The target was the PqqD family peptide modification chaperone from Paenibacillus macerans.

Target sequence: MSNICKKIKSPCHKVQDDLYLVLSPVGNMVALNESLYFIWDNCNGRKSSHDMAVKLYDLCTNKHEININQMESDIDDAIVSLLEDQLIVRV

Starting antibody Fv, numbered sequentially along each chain: VH: EVQLQQSGAELVRPGASVKLSCTASGFTFSLFRLHWVKQRPEQGLEWIGRISFMFGIERYAPKFQDKATITADTSSNTAYLQLSSLTSEDTAVYYCTREDNGKLGVLDYWGQGTTLTVSS VL: DIQMTQTTSSLSASLGDRVTISCRASQDFGKHVNWYQQKPDGTVKLLIYYASKLGSGVPSRFSGSGSGTDYSLTISNLEQEDIATYFCQQNRYRNYTFGGGTKLEIK

This is the structural model for those sequences.
């Protein structure tokens, strides 16, 4: 799913390595790991899953071991989870 | 040689929780997705969900969202399936399986299965 | 939602026979259909991916075909080791689903 999404402005606090707590608009405390936080923070109403996959791929030091299509599919899974937690909306 | 070695059979009481394990060898664990599949006696296969080891991102079939939790420990090349609030409907063989990282959705290697029996 | 149907739950055939196992999808999967073999001891192996492509190490007597909503697995020259249950699986949509299985027995 290559949907364009925008994050909902929400209080967020890094509480430890690999753990962020975000207060959703409906009052739920949602735990995000580093990867989910990155994806949430990069949902700006203009980037697709593919655009985010390219960005993450460019940051990797082991590019030759990484399949970008799998990375995009992982980001699509993350987007579905963030939509279900009401941290992003489709645009 | 690619191998997925699953934990041994479990006999548990209704209402309890259980954690099944799947240890990988022969491949770079963090580059793959791992899936869990349920098979009840005389029934077909049911996809439970998957985890991406690189990102720690999980996806579940709707039927299992409140039943199953998939986790991983990349330092030990091990994935886990935790099942909560066990009932007789959870009595099944549970398989872990690897998704080919070049062929999305193709489950190319399977563990031997773990039998879970939920009995009073 | 998305369903895979194997209407034949069991088949009997003789050694050397040509056997065809069918799988019907609830909607068009665009050849994103895989086939798996489960031996009586529970061992599961990939046979066919993307409707027609052979998995690694799979004997050429196995073949797959189909498109749209209708897919099939064919075993030519049936051998004793082919006693197993065969499952189709869709991988077009991210919540994968399997058929109910077709158990193959040698008479």

All structures and outcomes described here were predicted by computation, and none was measured in an experiment.

## Variant 1: heavy-chain R33P/L104E

Heavy-chain R33P/L104E made the modelled interaction weaker than in the starting design. R33, in CDR-H1, had formed salt bridges with target D74 and D77 and a hydrogen bond with S73; proline kept only the packing against target Q70. In CDR-H3, E104 traded leucine's packing against target N69, Q70 and S73 for a hydrogen bond to S73, bringing its negative charge near D77. Either lost attraction or new repulsion could have been responsible.

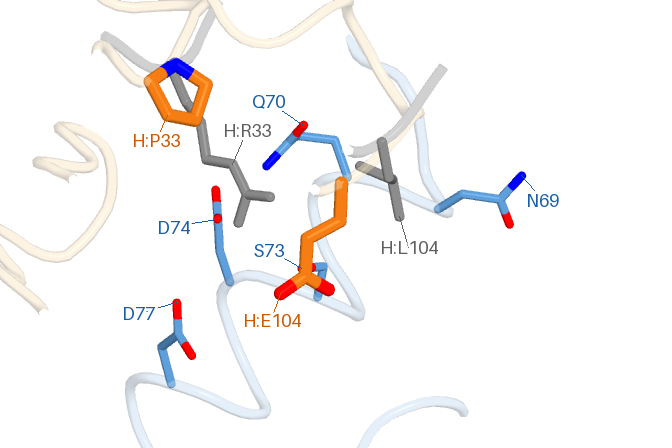
Heavy-chain R33P/L104E, with old side chains in gray, new ones in orange and target N69, Q70, S73, D74 and D77 in blue. Here and below, any dashes link polar atoms that lie close in one sampled model; the discussion ignores those that don't recur across predictions.

## Variant 2: heavy-chain G102D

With heavy-chain G102D, the modelled interaction grew stronger, and this variant became the running best. Glycine and aspartate at this CDR-H3 position both merely grazed target N67, so the contacts did not explain the gain.

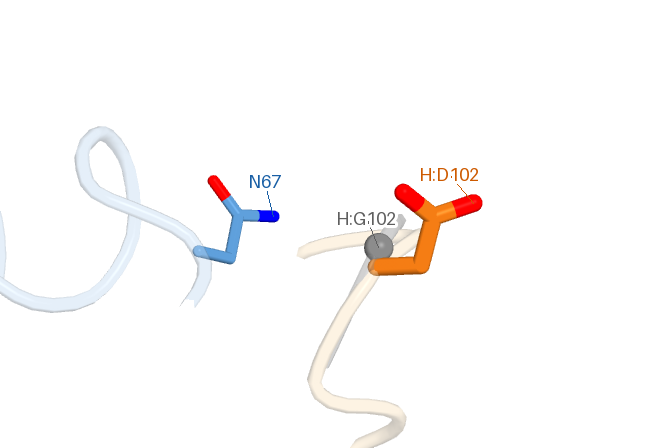
Heavy-chain G102D beside target N67.

## Variant 3: light-chain K53N

Light-chain K53N left the modelled interaction about the same and was not kept. Neither side chain at this CDR-L2 position made a consistent contact with the target.

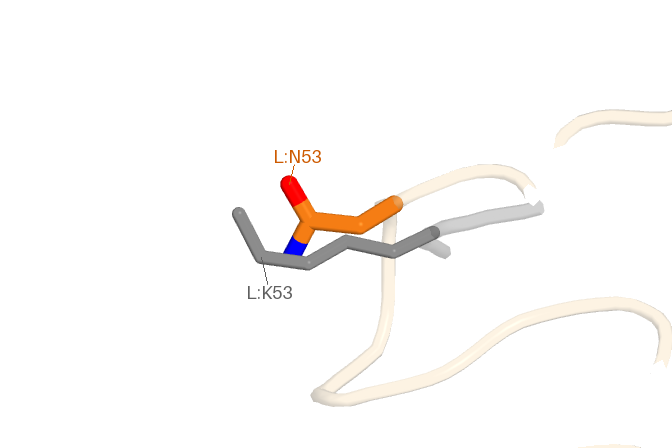
Light-chain K53N, with no target residue near enough to draw.

## Variant 4: heavy-chain R33Y

Heavy-chain R33Y made the modelled interaction much weaker. The antibody could no longer be placed reliably on the target, leaving tyrosine's contacts unknown. A bulky, neutral ring probably made a poor substitute for the flexible arginine that had paired with target D74 and D77.

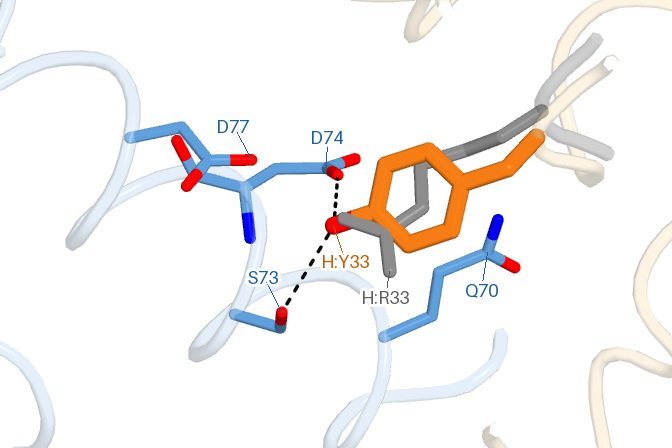
Heavy-chain R33Y with target Q70, S73, D74 and D77.

## Variant 5: heavy-chain L31Y

After heavy-chain L31Y, the modelled interaction was essentially unchanged, so leucine stayed. This CDR-H1 residue had rested against target E65 and made a backbone hydrogen bond to Q70. Tyrosine preserved both, added packing against target N62 and I66, and hydrogen-bonded to N62. Extra contacts need not help, since burying a polar group also costs it its bonds to water.

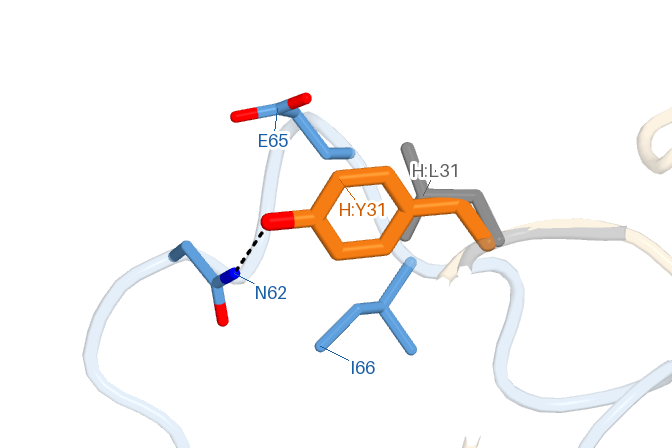
Heavy-chain L31Y with target N62, E65 and I66.

## Variant 6: heavy-chain F53V

Heavy-chain F53V made little difference to the modelled interaction and was set aside. Neither residue at this CDR-H2 position engaged the target steadily. Other contacts shifted without net benefit: heavy-chain T28 gained a hydrogen bond to target E65, for example, while heavy-chain L31 lost its backbone bond to target Q70.

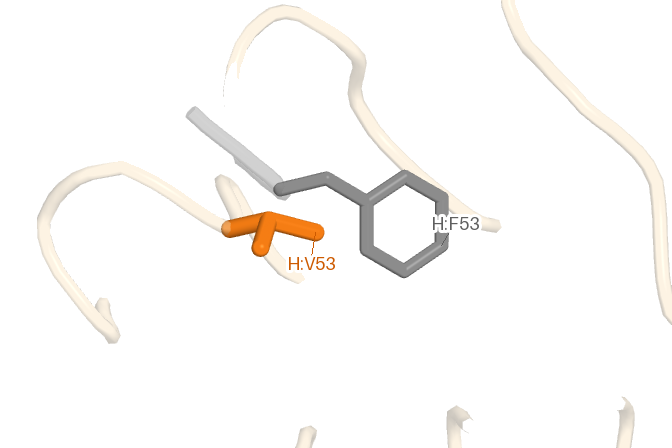
Heavy-chain F53V, with no target residue close enough to show.

## Variant 7: heavy-chain S52D/F55I

The paired heavy-chain edits S52D/F55I greatly weakened the modelled interaction and yielded no trustworthy structure of the complex. In CDR-H2, S52 had hydrogen-bonded to target D74, while F55 had nestled against target S35, L56, M71 and D74. Aspartate may have repelled D74, and isoleucine may have filled the ring's space poorly, but the two effects could not be separated.

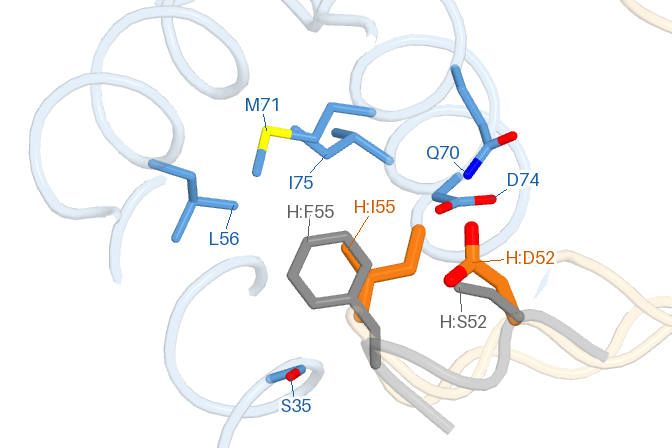
Heavy-chain S52D/F55I laid onto the earlier design's pose, with target S35, L56, Q70, M71, D74 and I75.

## Variant 8: heavy-chain S52I

Heavy-chain S52I strengthened the modelled interaction and joined G102D in the running best. Isoleucine gave up serine's hydrogen bond to target D74 and packed against both D74 and D77. Nearby, heavy-chain F55 lost contact with target M71 but reached L36 and I39, and heavy-chain M54 gained a backbone hydrogen bond to target N33. Better nonpolar packing across the loop plausibly outweighed the lost bond, even beside acidic residues.

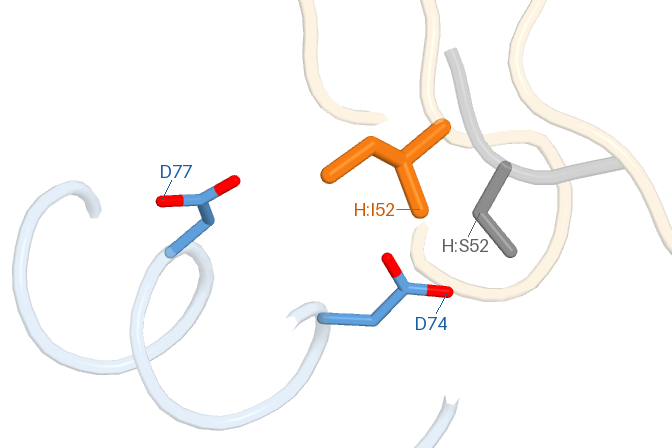
Heavy-chain S52I with target D74 and D77.

## Variant 9: heavy-chain I52H/light-chain R94N

The combination heavy-chain I52H/light-chain R94N left the modelled interaction far weaker. Histidine still packed against target D74 and D77 and even hydrogen-bonded to both. In CDR-L3, however, R94 had formed a salt bridge with target D77 and packed against D77 and V80, whereas asparagine scarcely reached D77. This variant alone could not apportion the loss.

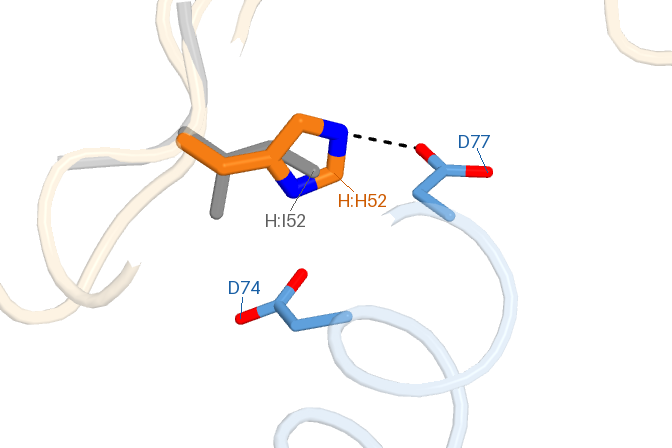
Heavy-chain I52H with target D74 and D77.

## Variant 10: heavy-chain R33A/D102A

With heavy-chain R33A/D102A, the modelled interaction weakened. A33 lost arginine's bonds to target S73, D74 and D77. D102 hydrogen-bonded to target N67 in the running best, and alanine only brushed that residue. Both edits removed polar contacts, so either might have mattered.

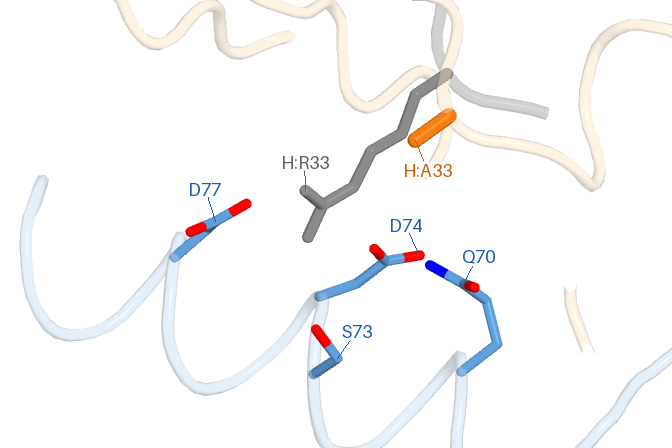
Heavy-chain R33A with target Q70, S73, D74 and D77.

## Variant 11: light-chain R94N

On its own, light-chain R94N weakened the modelled interaction. The salt bridge to target D77 and the packing against D77 and V80 disappeared, suggesting that arginine's reach and charge were useful. The drop was smaller than in variant 9, implying that heavy-chain I52H had added to that loss despite its hydrogen bonds.

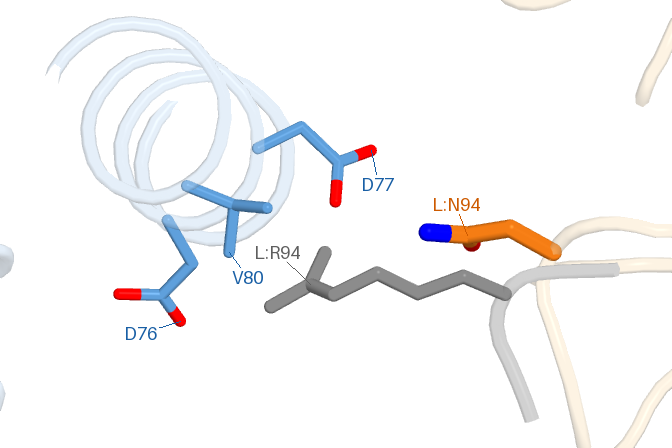
Light-chain R94N with target D76, D77 and V80.

## Variant 12: heavy-chain L31Y

Heavy-chain L31Y, now in a design carrying S52I, again left the modelled interaction about level and was not adopted. Leucine's contact with target E65 gave way to packing against C60, T61, N62 and I66, plus a hydrogen bond to the T61 backbone. This target loop apparently had room for a ring without rewarding it.

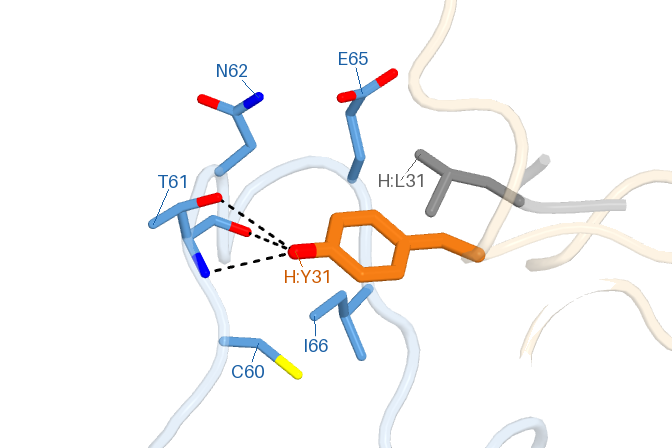
Heavy-chain L31Y with target C60, T61, N62, E65 and I66.

## Variant 13: heavy-chain R33H

Under heavy-chain R33H, the modelled interaction held roughly steady, and arginine was retained. Histidine lost the salt bridges to target D74 and D77 but hydrogen-bonded to D74 and packed against Q70. Heavy-chain R59 also gained contacts with target D77, V80 and S81, perhaps compensating. Salt bridges from position 33 thus seemed replaceable when a polar link to target D74 survived.

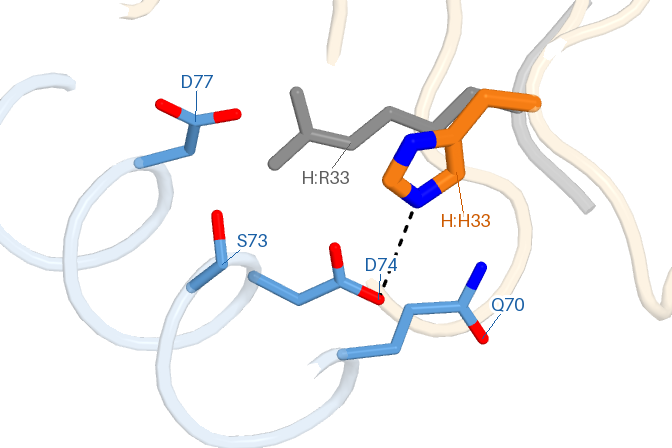
Heavy-chain R33H with target Q70, S73, D74 and D77.

## Variant 14: heavy-chain E99N/N101P

Heavy-chain E99N/N101P produced a stronger modelled interaction, and both CDR-H3 edits entered the running best. Position 99 only skimmed target Q70 before and after. Proline, like asparagine, hydrogen-bonded through its backbone to target N67, and it added packing against I66. Heavy-chain T28 also gained hydrogen bonds to target N62 and E65. Proline may have stiffened the loop, while E99N removed a negative charge near an acidic surface; neither edit could be credited alone.

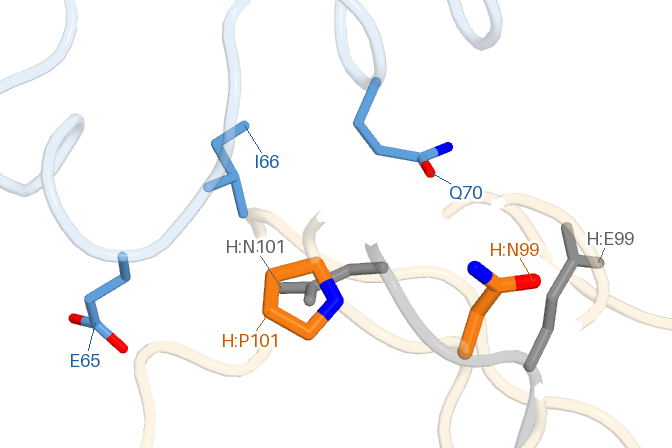
Heavy-chain E99N/N101P with target E65, I66 and Q70.

## Variant 15: light-chain R94L

Light-chain R94L gave a weaker modelled interaction. Arginine by now made only glancing contact with target D77, and leucine made no lasting contact at all. Heavy-chain F32 and P101 also lost their packing against target I66. Arginine may have helped through longer-range attraction or by steadying the antibody's orientation.

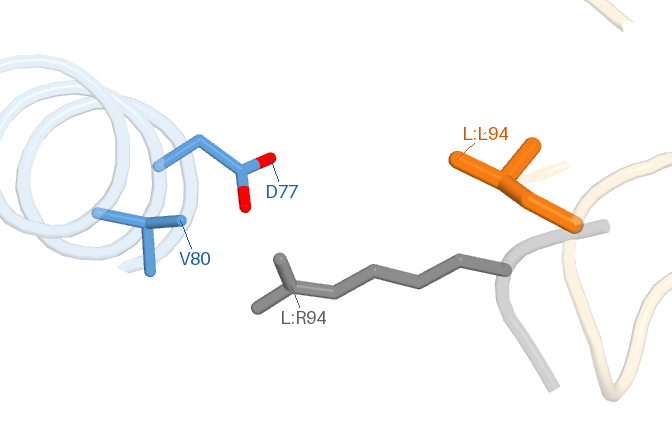
Light-chain R94L with target D77 and V80.

## Variant 16: heavy-chain L31I

After heavy-chain L31I, the modelled interaction became weaker. Leucine had lain against target N62 and I66; isoleucine kept only I66, and heavy-chain T28 lost hydrogen bonds to target N62 and E65. Since the larger tyrosine had been tolerated in earlier designs, the likelier problem was shape, as isoleucine branches closer to the backbone.

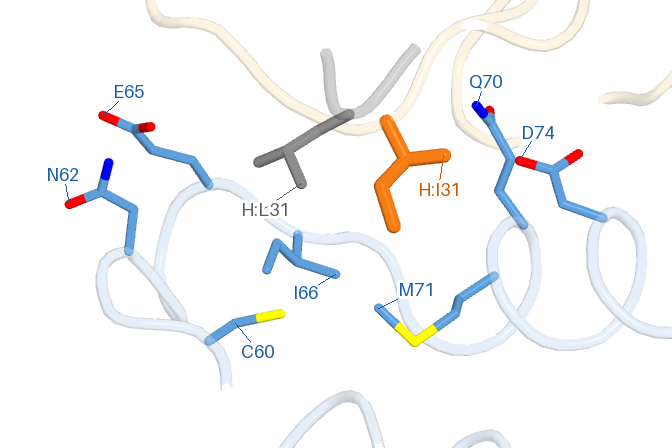
Heavy-chain L31I with target residues including N62, E65 and I66.

## Variant 17: heavy-chain P101I

Heavy-chain P101I sharply weakened the modelled interaction. Proline's packing against target I66 and backbone hydrogen bond with N67 were replaced by faint contacts with E65, N67 and Q70. Heavy-chain T28, L31 and F32 also lost packing against that target loop. Proline's compact, constrained shape therefore appeared to matter more than hydrophobicity alone.

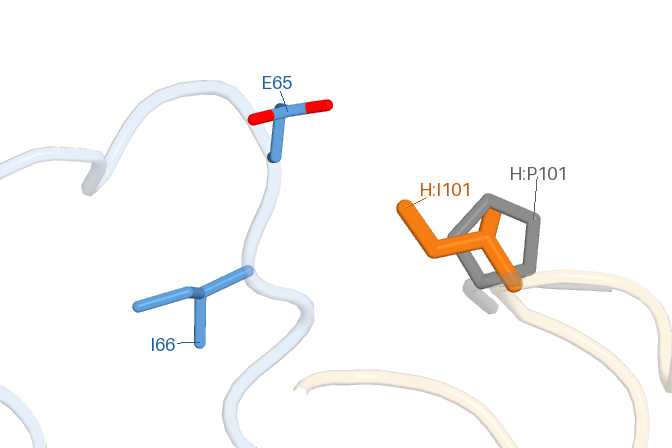
Heavy-chain P101I with target E65 and I66.

## The final design and its lessons

The overall best was variant 14, carrying heavy-chain S52I/E99N/N101P/G102D and an unchanged light chain. Its modelled interaction was much stronger than the starting design's, and its interface was predicted with confidence.

Final sequence: VH: EVQLQQSGAELVRPGASVKLSCTASGFTFSLFRLHWVKQRPEQGLEWIGRIIFMFGIERYAPKFQDKATITADTSSNTAYLQLSSLTSEDTAVYYCTRNDPDKLGVLDYWGQGTTLTVSS VL: DIQMTQTTSSLSASLGDRVTISCRASQDFGKHVNWYQQKPDGTVKLLIYYASKLGSGVPSRFSGSGSGTDYSLTISNLEQEDIATYFCQQNRYRNYTFGGGTKLEIK

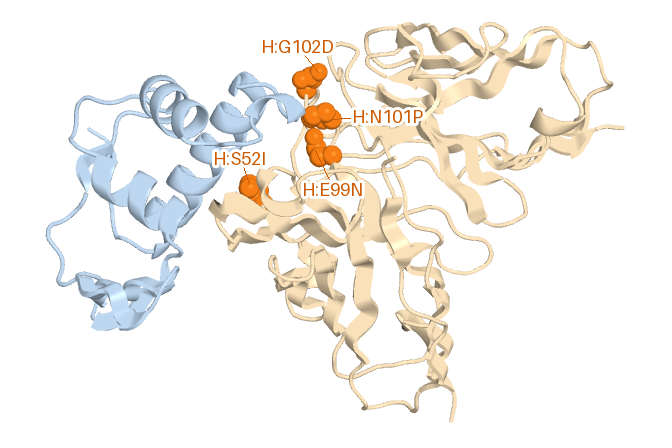
The final complex, with the target in pale blue, the binder in pale orange and side chains that differ from the start as orange spheres.

Along the target's acidic helix, the predictions favored positive or hydrogen-bonding partners. Heavy-chain R33 paired with target D74 and D77, heavy-chain R50 with D77, and heavy-chain R59 with E84. Histidine was tolerated at heavy-chain 33, while light-chain 94 did better with arginine than with asparagine or leucine.

In CDR-H2, they favored nonpolar packing, with heavy-chain I52 against target D74 and D77. Heavy-chain F55 occupied a patch including target L36, I39, L56 and I75, flanked by heavy-chain M54 and I57, although the need for its ring was never isolated.

At the target loop from N62 to N67, they favored precise shape: heavy-chain P101 and D102, with L31 supported by heavy-chain T28 and F32.

The predictions argued against tyrosine at heavy-chain 33 and isoleucine at heavy-chain 31 or 101. Less certainly, because these came in paired edits, they disfavored proline or alanine at heavy-chain 33, histidine at heavy-chain 52, and new acidic side chains beside target D74 and D77.